A phenylalanine, set on a helix beside a cluster of isoleucines, marked the binding site on this target, an HTH gntR-type domain-containing protein. The binder was a nanobody. All structures and binding changes described here were predicted by a computational model, and none was observed experimentally.

Target sequence: MPWNLNSDRPIFIQIIEKIQMDIISGLYRPGDKLPSVRELAQEASVNPNTMQKALSELERTGLVYSQRTSGRFITEDITMIEKLKSELAKEMVTQFLENMQKLGFQREDTISLLTEITEQEGDDDDTAGM

Starting nanobody: EVQLVESGGGLVQPGGSLRLSCAASGFTDFSELSIGWVRRAPGKGEELVAYLFISSGLTDYADSVKGRFTISADISKNTAYLQMNSLRVEDTAVYYCAKYGGYLPSRVTHWGQGTLVTVSS

Modelled complex:
């Protein structure tokens, strides 16, 4: 699957985010072996040194661990993965609220809009009728 | 309250050097921060020139500054630095210290006010 990297932001940060999302979504399960640095770098079309930096940061945070001669693996700590999911969701909502403020929405207006949309949810996602 | 305060900008001739400082306050643990330096030249967009994960020491640089700029931090002073060497006219910009998010690391959570660097003969 091609990686949709944006050159306007640091590449290795986007790699970290992509792998975090793959863990949260279940594409990589607890204990799974990651592809090699070379394989991931080829897949993402990035410099292997950049990929190595991203993987080193994931190891530092505990989401990935190394076993000598065996490679890198996804943490088996399901509690850590659930915490990652919760904290990432909180940061995404914060970013969303900031983006809405840039569009001129006050916090209260954004919350009211979200409430309206979710309370009217009962139609298809194709329906323009909210 | 979280604050980032830049200093060290000024006027310098091409080929010269400057060191920018970013003093951080109000953070629980400075050593866990991710700090970047972003510059904005007149009429141009924002460019991330240097990035540092303080705890691991991992850095990255824009190609335009590689080999000339070095980002670092002094944990005891809660301060990050940008050493700028071999400065060129195109390095003229307002330089901002930026703190990046912990779980969504591409998001800038805090900006400093900026410090002007002018490179001219």

Numbering runs sequentially along each chain rather than following an antibody scheme. The nanobody's CDR2 loop covered that phenylalanine, target F12, and reached K53, E57 and R60. Its CDR3 loop spanned target I13 and E17 and the helical stretch from L84 to E98. Each round was compared with the parent sequence, the best design up to that point.

## Round 1: F53R, G102Y and L104R

Binder F53 rested against target F12, I16 and E57, G102 grazed E91, and L104 lay on L88 and E91. Replacing all three was predicted to weaken binding, and the variant could not be placed reliably. Two arginines probably suited these partly nonpolar surfaces poorly, though no substitution was tested alone.

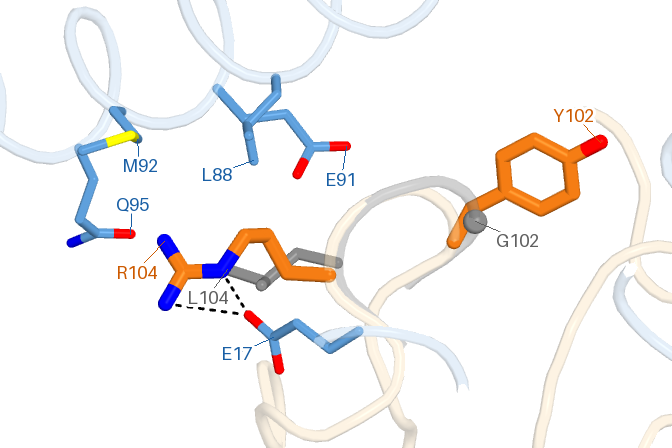
L104R and G102Y near target L88, E91 and M92, with old side chains gray, new ones orange and target residues blue. Each close-up shows one of several predicted models, with close polar atoms joined by dashes; the text follows the consensus of the predictions, so the two can differ.

## Round 2: P105L

In CDR3, P105 touched target I13 and E17. Leucine was favored by the calculation and entered the parent sequence. It kept both contacts, reached target I16 and made a backbone hydrogen bond to E17, while nearby binder residues gained contacts with E91, M92 and Q95. Leucine likely helped by offering a longer nonpolar side chain and the backbone NH that proline lacks.

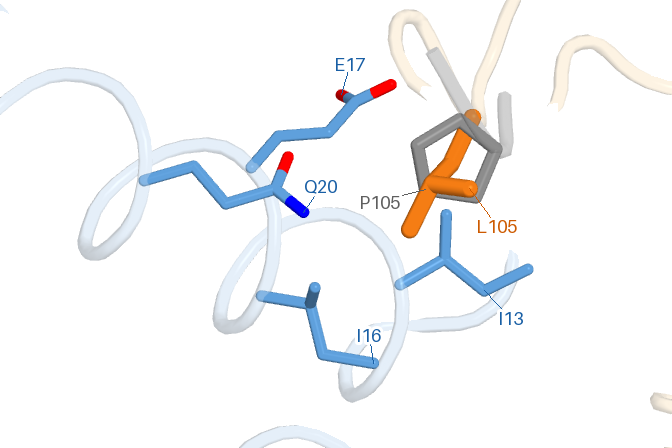
P105L beside target I13, I16 and E17.

## Round 3: L104F

Binder L104 now lay against target L88, E91 and M92, its backbone hydrogen-bonded to E91. Phenylalanine was predicted to impair binding, so leucine stayed. No dependable arrangement emerged, perhaps because this parent could not accommodate the ring.

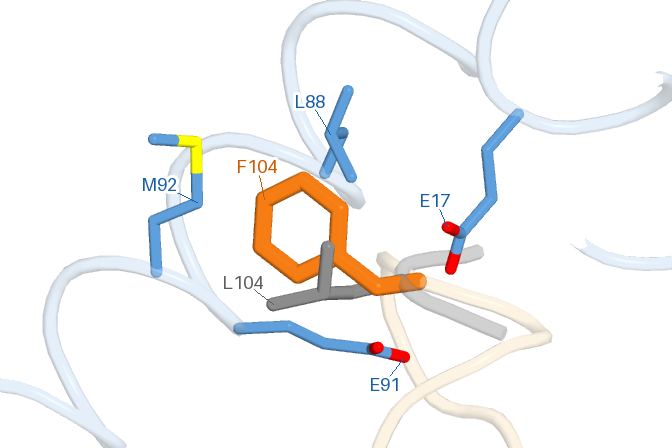
L104F overlaid on the parent's pose, near target L88, E91 and M92.

## Round 4: L58S, Y100M and L104F

The same substitution returned with changes at binder L58, which touched target E57, and Y100, which had no lasting target contact. The combination was predicted to strengthen binding greatly, and all three were carried forward.

F104 kept leucine's contacts and added target Q95, S58 only brushed F12 and E57, and M100 made no steady contact. Elsewhere, binder D60 gained hydrogen bonds to the backbone of target I11 and F12, and A62 met R9, while G102 lost its bond to E91. Since L104F alone had been disfavored, one or both companions mattered, possibly by letting the loops settle differently.

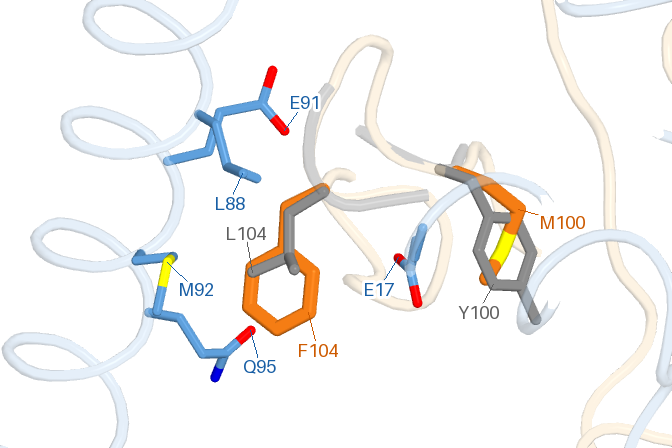
L104F and Y100M, shown with target L88, E91, M92 and Q95.

## Round 5: S56H, G101D and R107Y

Binder S56 hydrogen-bonded to target E57, and G101 skimmed E91. Binder R107 ran along target E91, T94 and Q95 and formed a salt bridge with E98. Changing all three was strongly disfavored by the calculation, leaving no trustworthy structure. Removing a positive charge and adding a negative one probably suited this acidic surface badly.

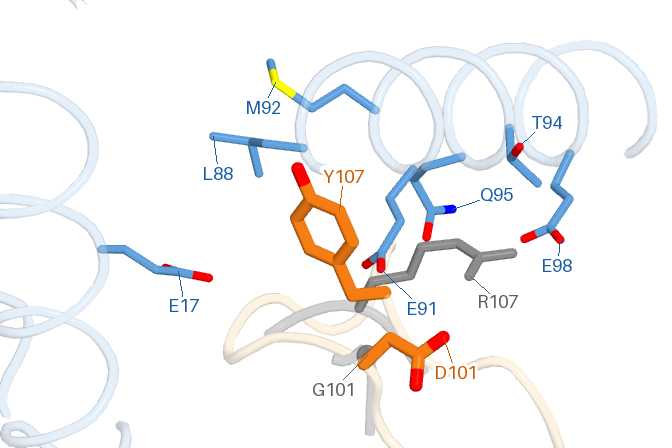
R107Y and G101D overlaid on the parent's pose, near target E91, Q95 and E98.

## Round 6: R107Q

Here only the arginine paired with target E98 was replaced. Glutamine was predicted to destabilize the complex severely, and the binder's position became uncertain. Glutamine can hydrogen-bond but is shorter and neutral, suggesting that polarity could not replace the salt bridge.

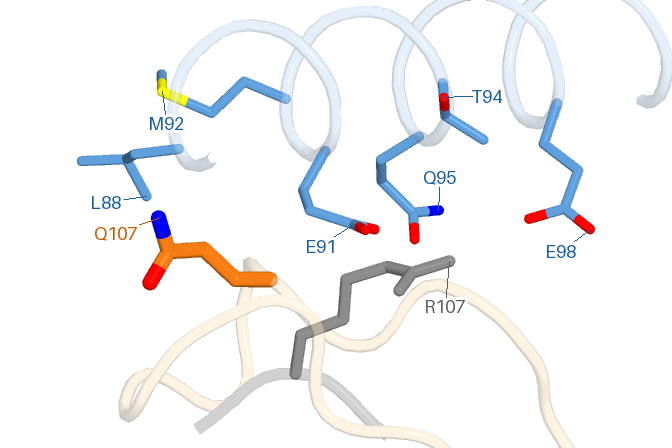
R107Q beside target E91, T94, Q95 and E98.

## Round 7: R107G

Glycine removed the whole side chain that had stretched from target E91 to E98. It was predicted to weaken binding sharply, with no reliable placement. Lost charge and packing were likely causes, perhaps compounded by a floppier CDR3.

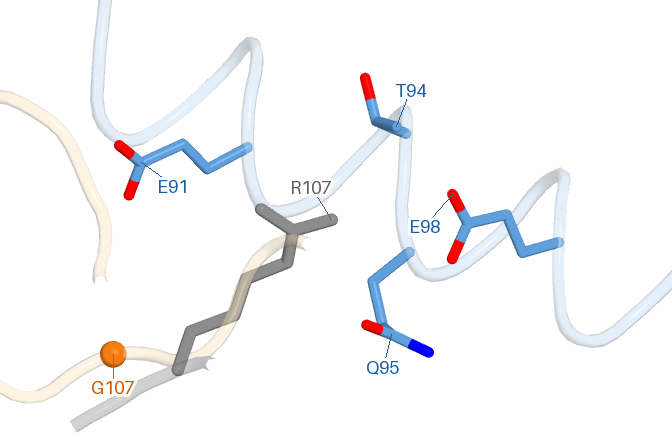
R107G near target E91, T94, Q95 and E98.

## Round 8: F104S

Binder F104 nestled among target L88, E91, M92 and Q95. The calculation heavily disfavored serine and settled on no convincing complex. A small polar side chain presumably left the target's leucine and methionine uncovered.

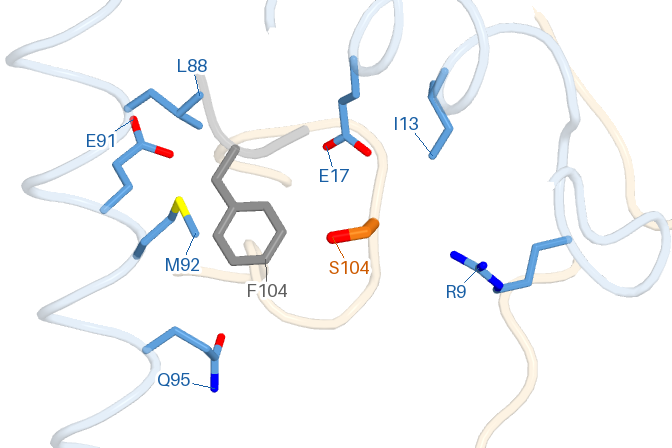
F104S overlaid on the parent's pose, near target L88, M92 and Q95.

## Round 9: G101P

In CDR3, G101 made only glancing contact with target E91. Proline was predicted to impair binding greatly and gave no dependable structure. So little contact does not explain the loss, but the loop may have needed backbone angles that proline forbids.

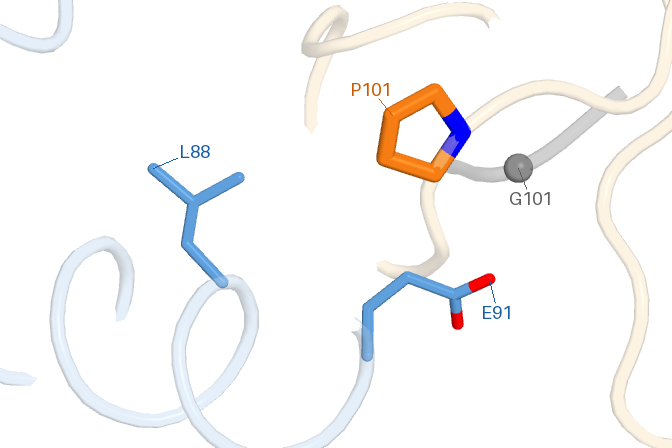
G101P near target L88 and E91.

## Round 10: S56A

In CDR2, S56 hydrogen-bonded to target E57. Alanine was predicted to destabilize the complex markedly, leaving the binding arrangement unresolved. Because alanine differs from serine only in lacking the hydroxyl, that hydrogen bond was probably important.

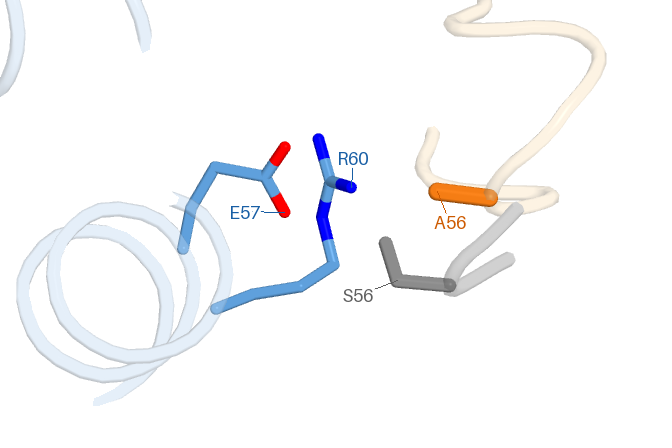
S56A beside target E57 and R60.

## Round 11: F104N

Asparagine replaced the ring covering target L88 and M92. This was predicted to weaken binding greatly, and no credible placement followed. As with serine, a polar group seemed a poor match for these nonpolar neighbors.

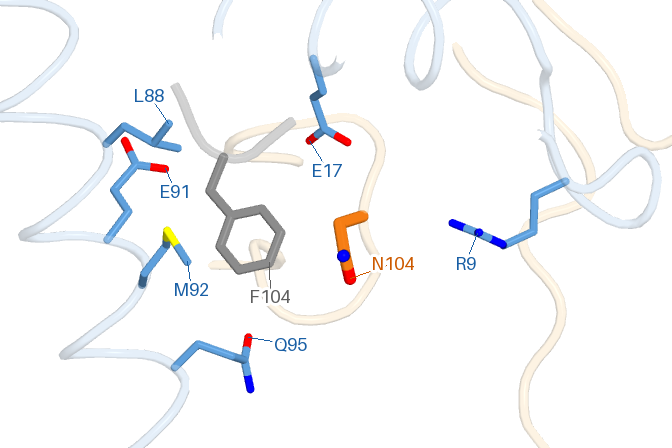
F104N overlaid on the parent's pose, near target L88, E91 and M92.

## Round 12: F104Y, L105F and S106R

Three consecutive CDR3 residues changed: F104 by target L88 and M92, L105 on I13, I16 and E17, and S106, whose backbone bonded to E17. The set was strongly disfavored by the calculation and could not be positioned with confidence. Three larger side chains may have crowded the interface, though their effects could not be separated.

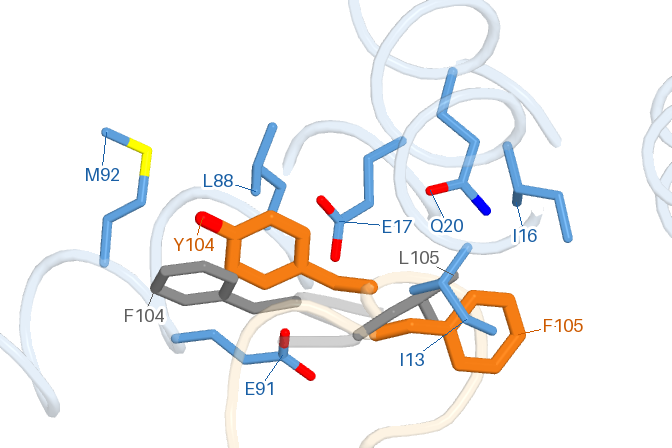
F104Y and L105F among target I13, I16, E17, L88 and M92.

## Round 13: A50L, L105M and R107N

Framework residue A50 brushed target P10, L105 covered I13 and I16, and R107 paired with E98. Substituting them together was predicted to impair binding severely, with no clear bound arrangement. Judging from rounds 6 and 7, losing the arginine could have sufficed, so little was learned about the other two.

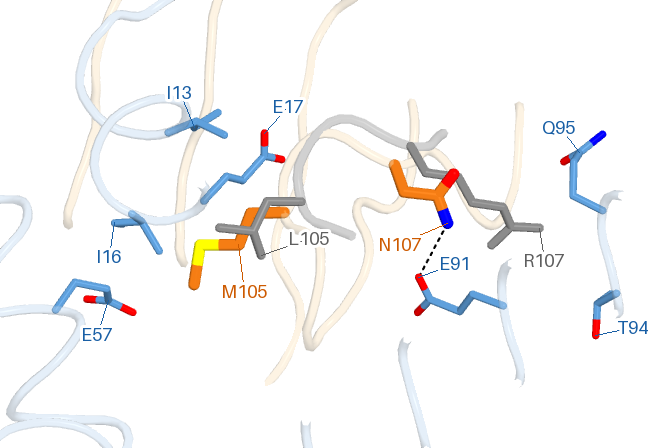
L105M and R107N near target I13, I16, E91 and Q95.

## Round 14: L105Y

Binder L105 sat on target I13, I16 and E17. Tyrosine was predicted to weaken binding. It still touched both isoleucines but lost the packing and backbone bond with E17, and binder F104 no longer leaned on target E91. The bulkier ring probably nudged the loop out of place.

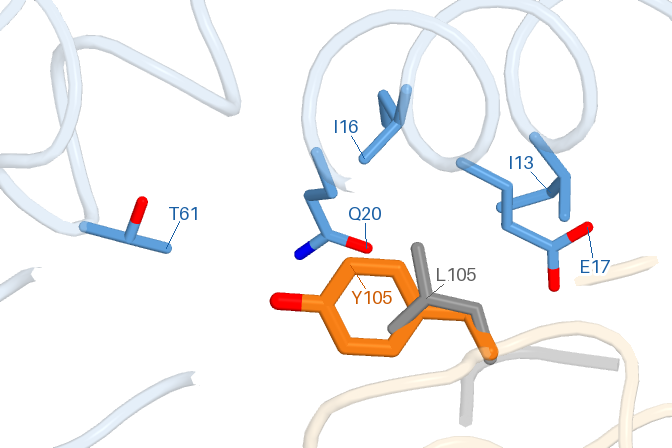
L105Y beside target I13, I16, E17 and Q20.

## Round 15: S58H

Binder S58 lay just within reach of target F12 and E57. Histidine was heavily disfavored by the calculation and yielded no reliable complex. Serine had few contacts to lose, so a shortage of room for the ring was a plausible cause.

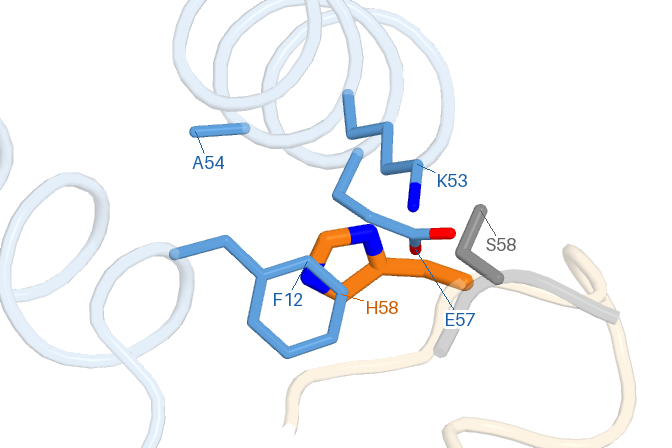
S58H overlaid on the parent's pose, near target F12, K53 and E57.

## Round 16: S55A, S56G and S58I

Three CDR2 serines were replaced: S55 had hydrogen-bonded to target R60, S56 had bonded to E57, and S58 had grazed F12 and E57. The change was predicted to destabilize the complex greatly.

Neither A55 nor G56 held a steady contact. I58 settled on target F12, while binder F53 left F12, I13 and I16 and met R60, and binder E47 reached target D8. The new contacts apparently could not repay two lost hydrogen bonds and a displaced aromatic ring.

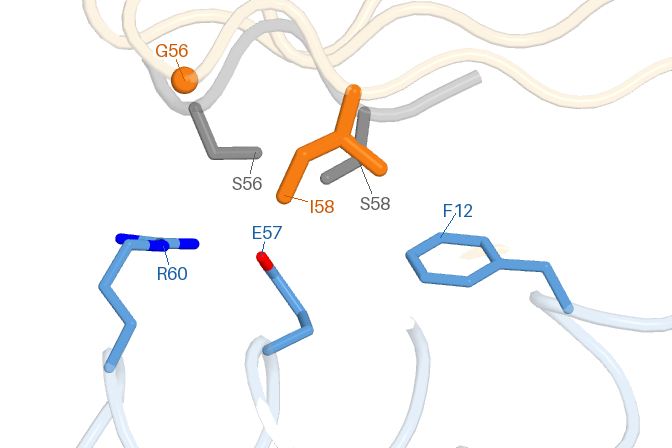
S58I and S56G near target F12, E57 and R60.

## Round 17: S58D, L105P and R107Y

This round altered binder S58 near target F12, L105 on the isoleucines, and R107 opposite E98. It was predicted to impair binding. D58 touched target K53, P105 kept the packing without the backbone bond to E17, and Y107 retained only E91. Binder F104 traded packing on target E91 for E17 and M21, and S56 lost its bond to E57.

The missing polar links probably accounted for the decline. The contacts did not explain why it was milder than in other rounds that removed R107.

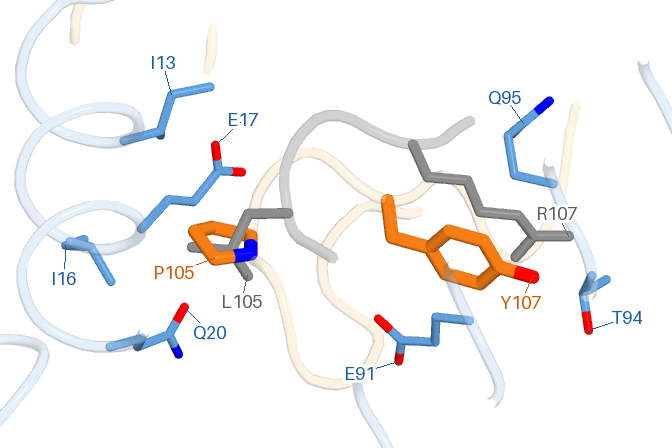
L105P and R107Y near target I13, I16, E17 and E91.

## Round 18: F104R

Arginine replaced the phenylalanine lying on target L88, E91, M92 and Q95. It was predicted to weaken binding drastically, and the binder found no secure placement. Although target E91 offered an opposite charge, this spot appeared to prefer a nonpolar side chain.

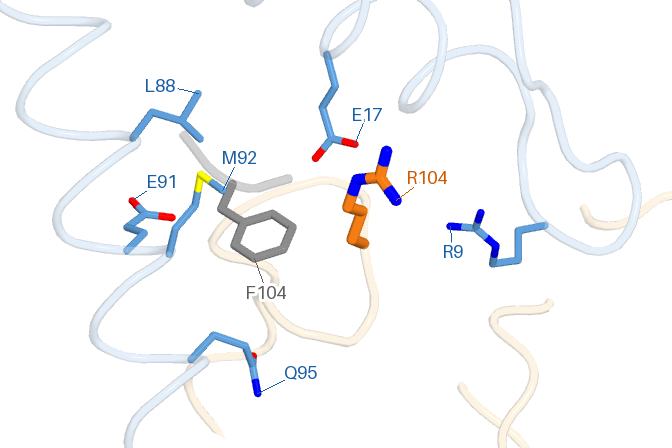
F104R overlaid on the parent's pose, near target L88, E91, M92 and Q95.

## The best design and its lessons

The best design arose in round 4 and carried L58S, Y100M, L104F and P105L. It was predicted to improve binding greatly over the start, with moderate confidence in the modelled interface.

Final sequence: EVQLVESGGGLVQPGGSLRLSCAASGFTDFSELSIGWVRRAPGKGEELVAYLFISSGSTDYADSVKGRFTISADISKNTAYLQMNSLRVEDTAVYYCAKMGGYFLSRVTHWGQGTLVTVSS

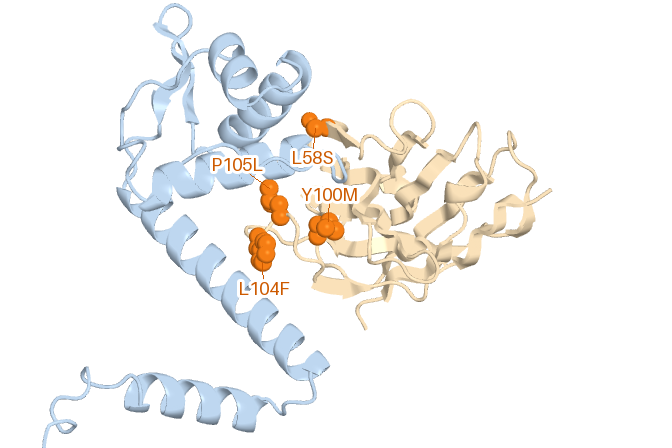
The final complex, with the target pale blue, the binder pale orange and side chains that differ from the start as orange spheres.

The predictions favored covering two nonpolar patches. Binder Y51, F53 and L105 shared the patch at target F12, I13 and I16, with leucine preferred at 105 over proline or tyrosine. Binder Y103 and F104 covered target L84, L88 and M92, although phenylalanine at 104 was favored only alongside L58S and Y100M.

Around those patches, the favored design supplied polar partners: serines at 55 and 56 for target R60 and E57, aspartate at 60 for the backbone of I11 and F12, CDR3 backbone bonds to E17 and E91, and a long, positive arginine at 107 for E98. The calculations argued against polar or charged residues at 104, proline at 101 and, less directly, bulk at 58, and strongly favored keeping both the hydroxyl of S56 and the arginine at 107.